The starting design is a nanobody of 122 residues, modelled against a head-tail connector protein from Lactobacillaceae. Its three CDR loops lie across a surface of helices and connecting loops, while an extended stretch near the end of the target chain runs along its framework. All the structures and binding outcomes here come from computation, and none has been measured.

The target sequence, which may be one domain of the protein: MTVTASQLMASLNIDESESESTTVNTLISQASDLVKSSVDYNLTDDEYAKYPLFDAAVSSLATALYYDRSLSSGMPHAVTIMITHLQARLGGSNGTTVQTE

The starting nanobody: QVQLVESGGGVVQPGRSLRLSCAASGFSGFIIIMGWYRQAPGKQRELVASINFIIGFINYADSVKGRFTISRDNSKNTMYLQMNSLKPEDTAVYYCATRAFDFSSYRQSDHWGQGTQVTVSS

Co-folded model of the target and the binder:
């Protein structure tokens, strides 16, 4: 399963337009990278696609970024909980280490 | 541009302690991971300890477990490494490293400090 701009915009009652779809796609990509950086950045998209919780975390974080690009209230607590569970299921050392290559 | 400032290195006798600190600045965003790495002459750089700032997970190299403690300041982008019961084999350049998310680019990136020398000698 993969989060799409169309699905997210529909769930948020955002009217589709080329500019909104471009913005939301960018936010989904940024949210995905951020979630992966806290779980395991080296896992493939196919590996994450097996977990609906990943899609939920990305959707939730992309939504937060849509309404508050600076995350002025910090990372949403629900996203932190979902990342913790994903780390427990998928995580290796890469969710706790900086790349040394 | 993210900047990492290490401090606290030095020369100490075996069995003594040092406390390293690392402060991250120069970005608008937040830290995902910070960690201490070390490199002894002729060896590869290795993880010593790290902390995931998002979920609070901490990882230690086996060789330092029980002797080193990583911690962070809740109000700052600062990380500490308390190094107790130091041994000659702990002699290395210690590097602070971070994975940060920057709101100016909306991208994560990895950054390294300049390193601080720790020498444990009798």
């Amino acid at each position: 399963m993969t989060v799409t701009a169309s699905q997210l915009m529909a769930s948020l009652n955002i009217d589709e337009s080329e500019s909104e779809s471009t913005t939301v796609n960018t936010l989904i990509s940024q949210a995905s990278d951020l979630v992966k950086s806290s779980v395991d950045y080296n896992l493939t998209d196919d590996e994450y696609a097996k977990y609906p919780l990943f899609d939920a975390a990305v959707s939730s974080l992309a939504t937060a970024l849509y309404y508050d690009r600076s995350l002025s209230s910090g990372m949403p607590h629900a996203v932190t909980i979902m990342i913790t569970h994903l780390q427990a299921r998928l995580g290796g050392s890469n969710g706790t280490t900086v790349q040394t290559e | 541009q993210v900047q990492l400032v290490e401090s606290g290195g030095g020369v100490v006798q075996p069995g003594r302690s040092l406390r390293l600190s690392c402060a991250a600045s120069g970005f608008s965003g937040f830290i995902i991971i910070m960690g201490w790495y070390r490199q002894a002459p002729g060896k590869q750089r290795e993880l010593v300890a790290s902390i995931n700032f998002i979920i609070g997970f901490i990882n230690y190299a086996d060789s330092v477990k029980g002797r080193f403690t990583i911690s962070r300041d809740n109000s700052k982008n600062t990380m500490y490494l308390q190094m107790n019961s130091l041994k000659p084999e702990d002699t290395a350049v210690y590097y602070c490293a971070t994975r940060a998310f920057d709101f100016s680019s909306y991208r994560q990136s990895d950054h390294w400090g300049q390193g601080t020398q720790v020498t444990v000698s009798s």

Numbering is sequential along each chain, with no antibody scheme. The binder's Phe30, Ile32 and Phe101 gather around target Leu34, and its Phe103 and Tyr106 meet the target loop from Arg69 to Leu71. In CDR2, Ile55 rests on the target helix bearing Ile83, Thr84 and Gln87. The target's extended tail, from Gly95 to Thr100, is held by backbone hydrogen bonds and by packing against the binder's Tyr37 and Trp112, among others. Every swap is in the binder, and each variant is compared with the incumbent, the best design so far.

The first variant is p.Ile55Val, which trims a carbon from the CDR2 side chain lying against target Ile83, Thr84 and Gln87. The swap is expected to hurt, and the starting design stays. The variant has no reliable modelled pose, so poorer packing on the helix is only a guess at the cause.

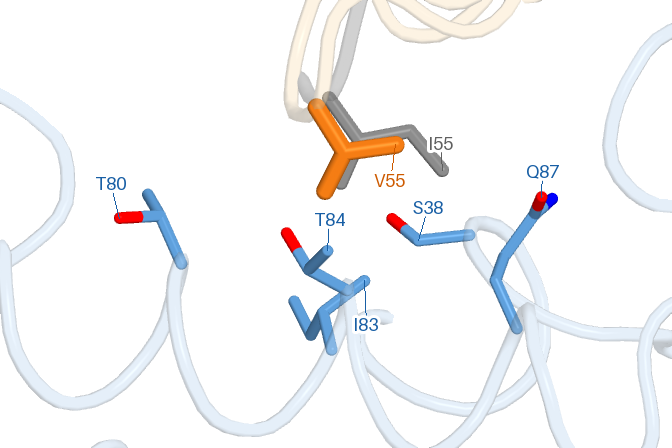
The p.Ile55Val site near target Ile83, Thr84 and Gln87, with the old side chain gray, the new one orange and target residues blue. Each close-up shows one of several predicted models, with close polar atoms joined by dashes; some don't hold up in repeat predictions, and the text doesn't count them.

Also in CDR2, p.Asn52Tyr replaces an asparagine that hydrogen-bonds to the backbone of target Ser38 and Gly95. This variant is expected to be a far weaker binder. It cannot be placed with confidence, but a large ring is probably a poor substitute for a short amide bridging the target's helix and tail.

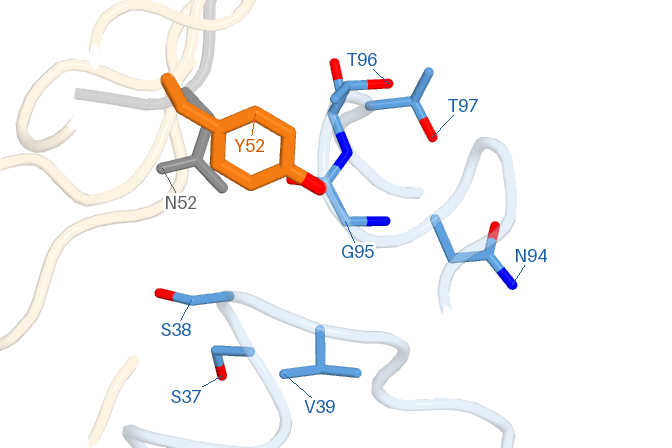
The p.Asn52Tyr variant laid onto the incumbent's pose, beside target Ser38 and Gly95.

With p.Ile55Thr, a small polar residue takes over from the isoleucine on target Ile83, Thr84 and Gln87. The change is computed to be favorable and is carried forward. Threonine keeps those contacts and adds a hydrogen bond to Gln87, while the binder's Ile54 now reaches Ile83. Valine has nearly the same shape and fares worse, so the gain likely comes from the hydroxyl rather than the smaller size.

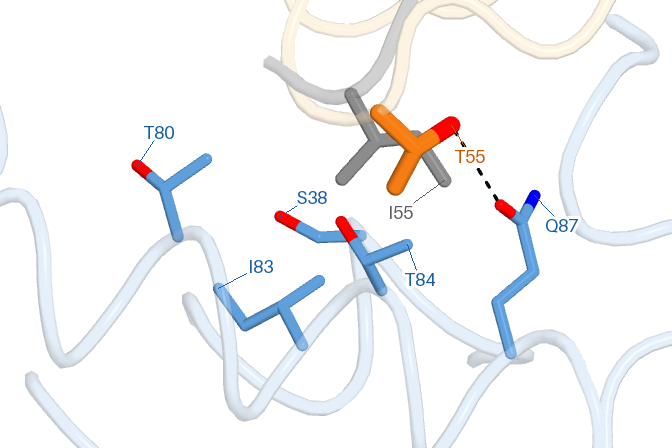
Target Ile83, Thr84 and Gln87 around the p.Ile55Thr swap.

Next, p.Thr55Lys exchanges that threonine, with its helix packing and its bond to target Gln87, for a long, positively charged side chain. This is expected to hurt badly, and Thr55 stays. No trustworthy pose emerges; plausibly lysine is too long for a site so close to the helix, and its charge sits poorly beside target Ile83.

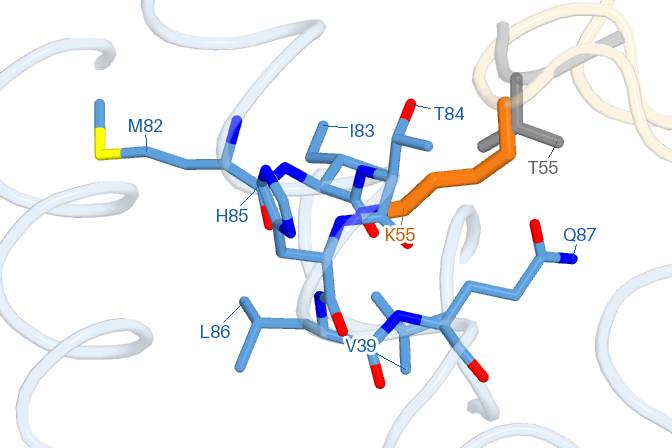
The p.Thr55Lys variant superimposed on the incumbent's pose, with target Ile83, Thr84 and Gln87.

The swap p.Phe57Tyr adds a hydroxyl to a CDR2 ring that, in the incumbent, leans on target Thr96. It is computed to be about neutral and is not kept. Tyrosine touches target Gln87 as well as Thr96, and the binder's Ile33 picks up Gly95 in the tail. The site seems to accept either ring.

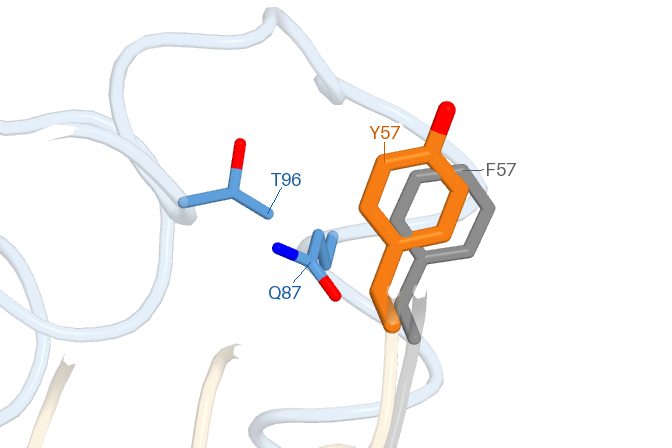
The p.Phe57Tyr swap with target Gln87 and Thr96.

Nearby, p.Asn59Gln lengthens an amide side chain that only grazes target Ser93 and Thr96. Predicted binding is essentially unchanged, so Asn59 remains. Glutamine lies against Ser93 and hydrogen-bonds to Thr96, but such a bond may do little more than replace one made to water.

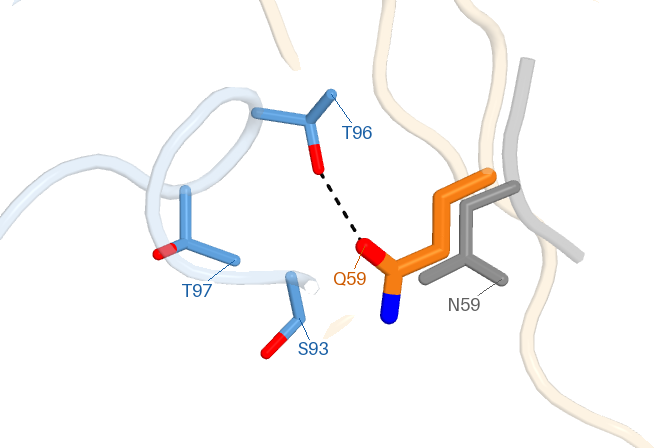
The p.Asn59Gln swap beside target Ser93, Thr96 and Thr97.

In CDR3, p.Phe103Tyr alters the ring resting on target Ser70 and Leu71. The variant is expected to be a weaker binder and is set aside. Tyrosine retains the packing and even hydrogen-bonds to the backbone of both residues, so the contacts do not explain the loss.

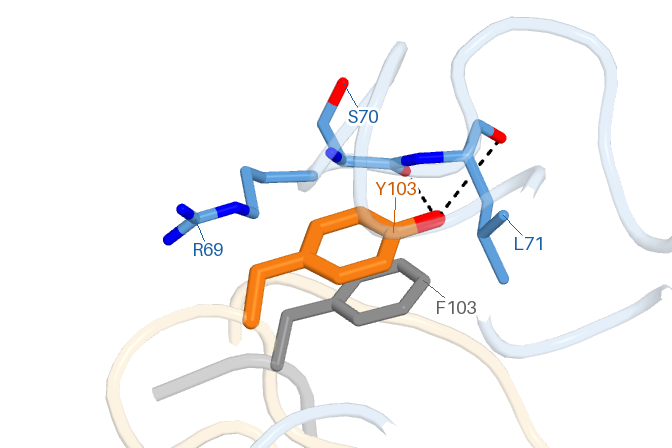
Target Arg69, Ser70 and Leu71 at the p.Phe103Tyr site.

The variant p.Ser50Phe puts a bulky ring in place of a CDR2 serine bonded to the backbone of target Thr96. It is expected to make little difference, and the serine is retained. Phenylalanine spreads over target Ser93, Thr96 and Thr97, while the binder's Asn52 loses its bond to Gly95 and its Phe57 leaves Thr96. New packing appears roughly to offset what is lost.

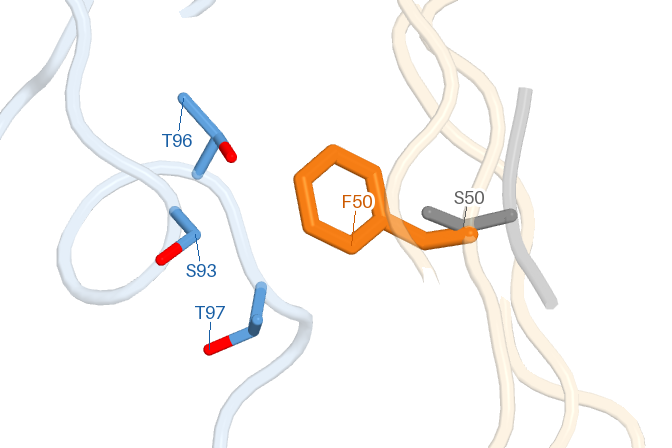
The p.Ser50Phe swap next to target Ser93, Thr96 and Thr97.

Back in CDR3, p.Phe101Leu trades the aromatic ring on target Leu34 for a smaller aliphatic group. The swap is computed to be strongly unfavorable, and the incumbent stands. There is no dependable pose to inspect, but the result suggests that being hydrophobic is not enough here, and that size or a flat face matters.

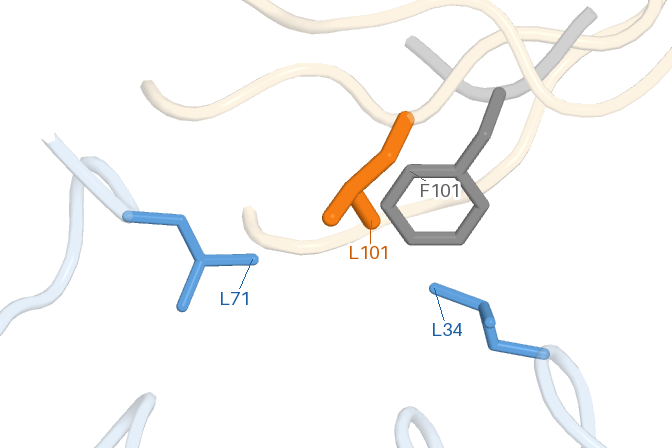
The p.Phe101Leu swap with target Leu34 and Leu71.

The swap p.Phe103Gly removes altogether the side chain covering target Ser70 and Leu71. It is expected to help, and this variant becomes the incumbent. Glycine only brushes Ser70, and contacts shift elsewhere. Binder Phe30 leaves target Leu34 and gains Leu71 and Gly74, binder Ile54 gains target Thr80, and binder Tyr106 gives up target Gln30 and its bond to the Arg69 backbone. Perhaps a ring at 103 keeps its neighbors from settling against the target, which would also fit the tyrosine result.

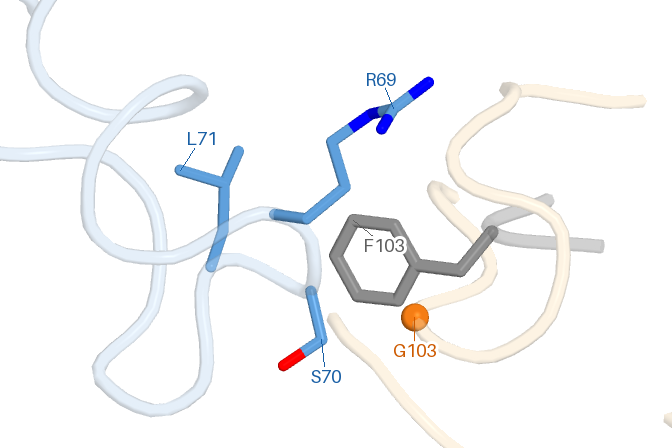
The p.Phe103Gly site facing target Arg69, Ser70 and Leu71.

With p.Arg99Thr, CDR3 exchanges an arginine that hydrogen-bonds to the backbone of target Ser37 and Thr97 for a short polar residue. The result is expected to be a much weaker binder, and Arg99 stays. The pose is uncertain, but threonine presumably lacks the reach to tie the helix and the tail together.

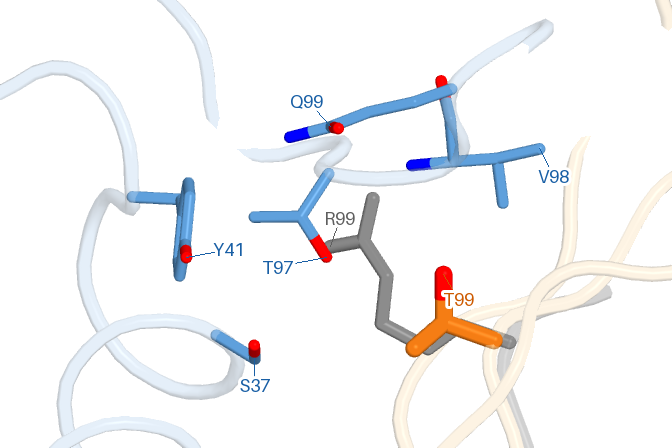
The p.Arg99Thr swap among target Ser37, Tyr41 and Thr97.

In CDR1, p.Phe30Tyr adds a hydroxyl to the ring now nestled against target Leu71, Gly74 and Met75. This is computed to be highly unfavorable and is dropped. No convincing complex is predicted. A likely reading is that this largely nonpolar patch offers the hydroxyl neither room nor a partner to repay the loss of water.

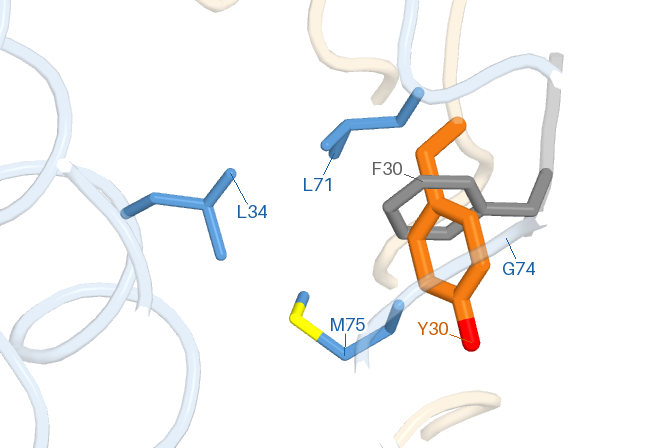
Target Leu34, Leu71, Gly74 and Met75 around p.Phe30Tyr.

The variant p.Gly103Asn restores a modest side chain where glycine skims target Ser70. It is expected to bind about as well as the incumbent, which keeps Gly103. Asparagine rests on Ser70, binder Arg99 gains packing on target Ser37, and binder Ile32 loses target Leu34. Since asparagine does as well as glycine, the earlier gain probably owes more to losing the ring than to glycine's unusual flexibility.

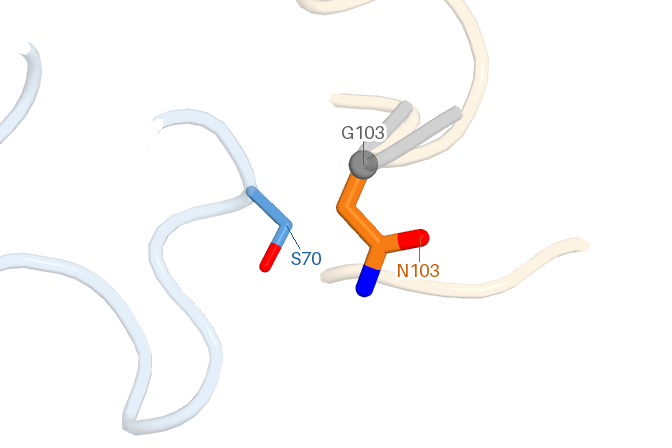
The p.Gly103Asn swap beside target Ser70.

Now p.Phe101Leu is tried with Gly103 in place, where the Phe101 ring touches both target Leu34 and Leu71. Again it is expected to hurt a great deal. Leucine holds Leu34 but misses Leu71; binder Phe30 loses target Gly74, and binder Ile32 loses target Leu34 and Ser38. New contacts from the binder's Ile54, Tyr106 and Gln108, to target Leu34, Gln30 and Asp33 respectively, apparently do not compensate. A large loss in both backgrounds points to a need for a broad side chain at 101.

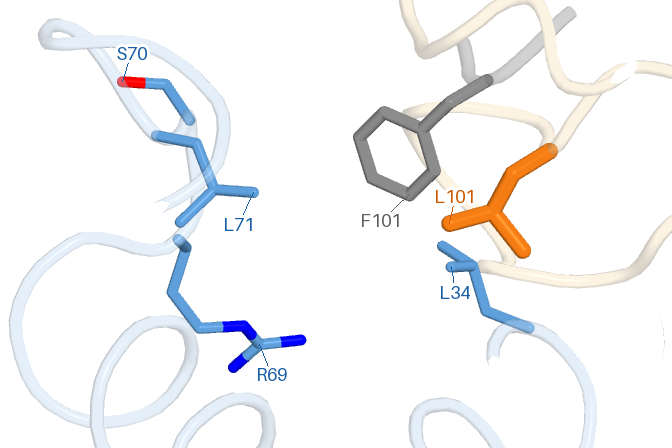
The p.Phe101Leu swap with target Leu34, Arg69, Ser70 and Leu71.

Further along CDR3, p.Gln108Ile replaces a glutamine that lies on target Leu34 and hydrogen-bonds to Ser37 and the Asp33 backbone. The computed effect is close to nil, and Gln108 stays. Isoleucine packs against the same residues without those bonds, while the binder's Arg99 and Asp110 lose their bonds to the backbone of target Thr97 and Gln99, respectively. Nonpolar contact may be balancing the polar losses.

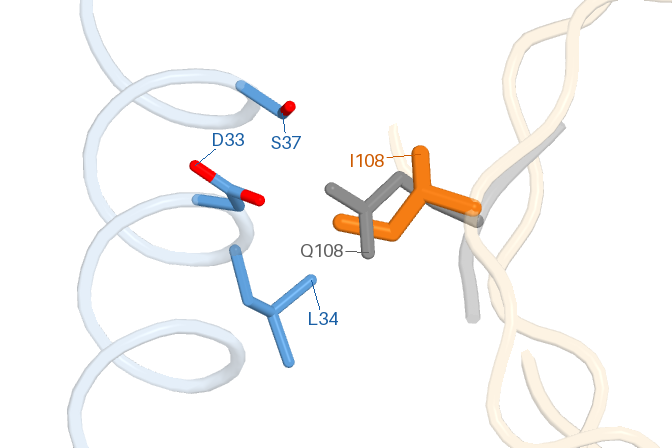
Target Asp33, Leu34 and Ser37 at the p.Gln108Ile site.

At the base of CDR3, p.Thr98Pro changes a residue that makes only glancing contact with target Val98. The swap is computed to be very unfavorable and is discarded. No pose can be assigned with confidence, and so slight a contact hardly explains the loss. Proline restricts the backbone and removes an amide hydrogen, so it may distort the strand that positions the binder's Arg99 and the loop beyond.

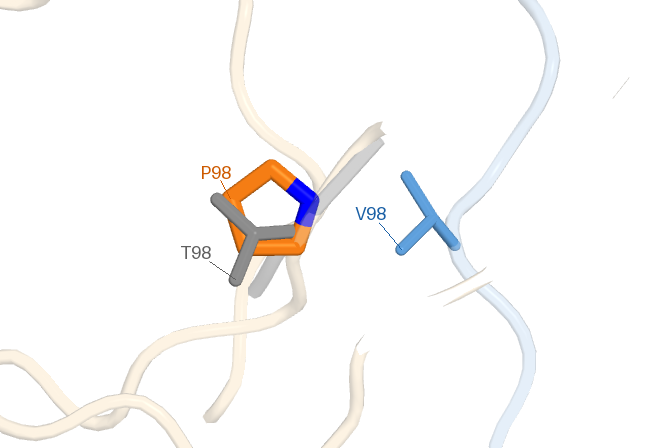
The p.Thr98Pro variant laid onto the incumbent's pose, near target Val98.

The swap p.Phe101Trp enlarges the ring that touches target Leu34 and Leu71. This variant is expected to be a stronger binder and takes over as the incumbent. Tryptophan keeps both leucines, extends to target Leu65 and Ser70, and hydrogen-bonds to the Ser70 backbone. The indole seems to fill the site more completely while offering a polar group, consistent with the predicted order of leucine below phenylalanine below tryptophan.

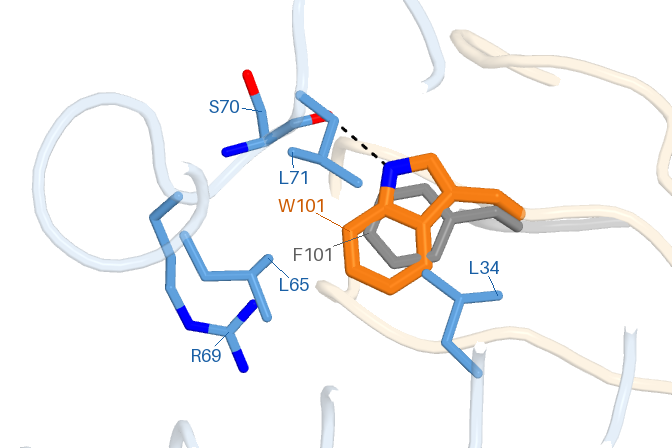
The p.Phe101Trp swap amid target Leu34, Leu65, Ser70 and Leu71.

The variant p.Arg99Val puts a short nonpolar residue in place of the arginine, which here lies against target Ser37 and hydrogen-bonds to Thr96 and to the backbone of Ser37 and Thr97. It is expected to hurt severely, and the arginine is kept. No credible pose results. Threonine and valine both fare badly, which suggests that a short side chain, polar or not, cannot replace arginine's reach and hydrogen-bond donors.

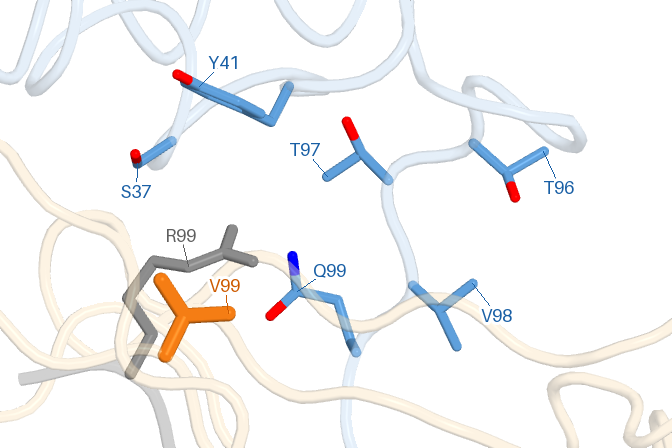
Target Ser37, Thr96 and Thr97 around the p.Arg99Val swap.

The best design overall is p.Ile55Thr + p.Phe101Trp + p.Phe103Gly. It is expected to be a far stronger binder than the start, and its interface is predicted with confidence.

Its sequence: QVQLVESGGGVVQPGRSLRLSCAASGFSGFIIIMGWYRQAPGKQRELVASINFITGFINYADSVKGRFTISRDNSKNTMYLQMNSLKPEDTAVYYCATRAWDGSSYRQSDHWGQGTQVTVSS

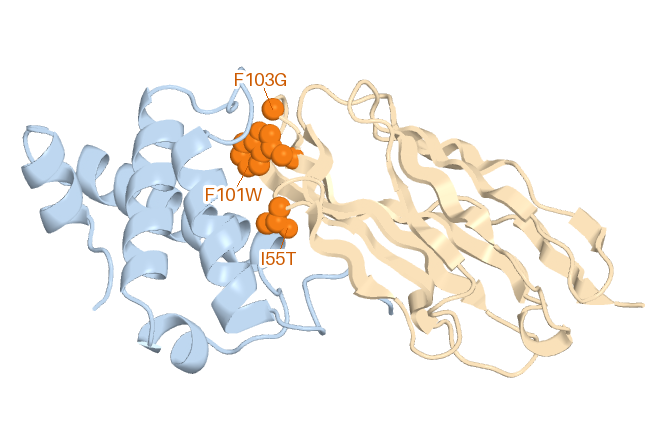
The whole final complex, with the target pale blue, the binder pale orange and the side chains that differ from the start as orange spheres.

For this target, the predictions favor aromatic side chains on the hydrophobic surface formed by its Leu34, Leu65, Leu71 and Met75: tryptophan at binder position 101, able also to bond to the target's Ser70 backbone, and phenylalanine at 30. Beside them, position 103 does best with something small, such as glycine or asparagine. At 55 they favor threonine, compact enough to sit on the helix and polar enough to engage target Gln87. They also favor keeping the binder's Asn52 and Arg99, which bond to the target backbone at Ser38 and at Ser37 and Thr97, respectively. The binder's Tyr37, Asp110 and Trp112 hold the tail in the model, though no variant tests them.

Binder positions 50, 57, 59 and 108 each tolerate the one swap tried, with no predicted gain despite new contacts. The choices to avoid, on these predictions, are tyrosine at 30 or 52, valine or lysine at 55, proline at 98, a short side chain at 99, leucine at 101 and a bulky aromatic ring at 103.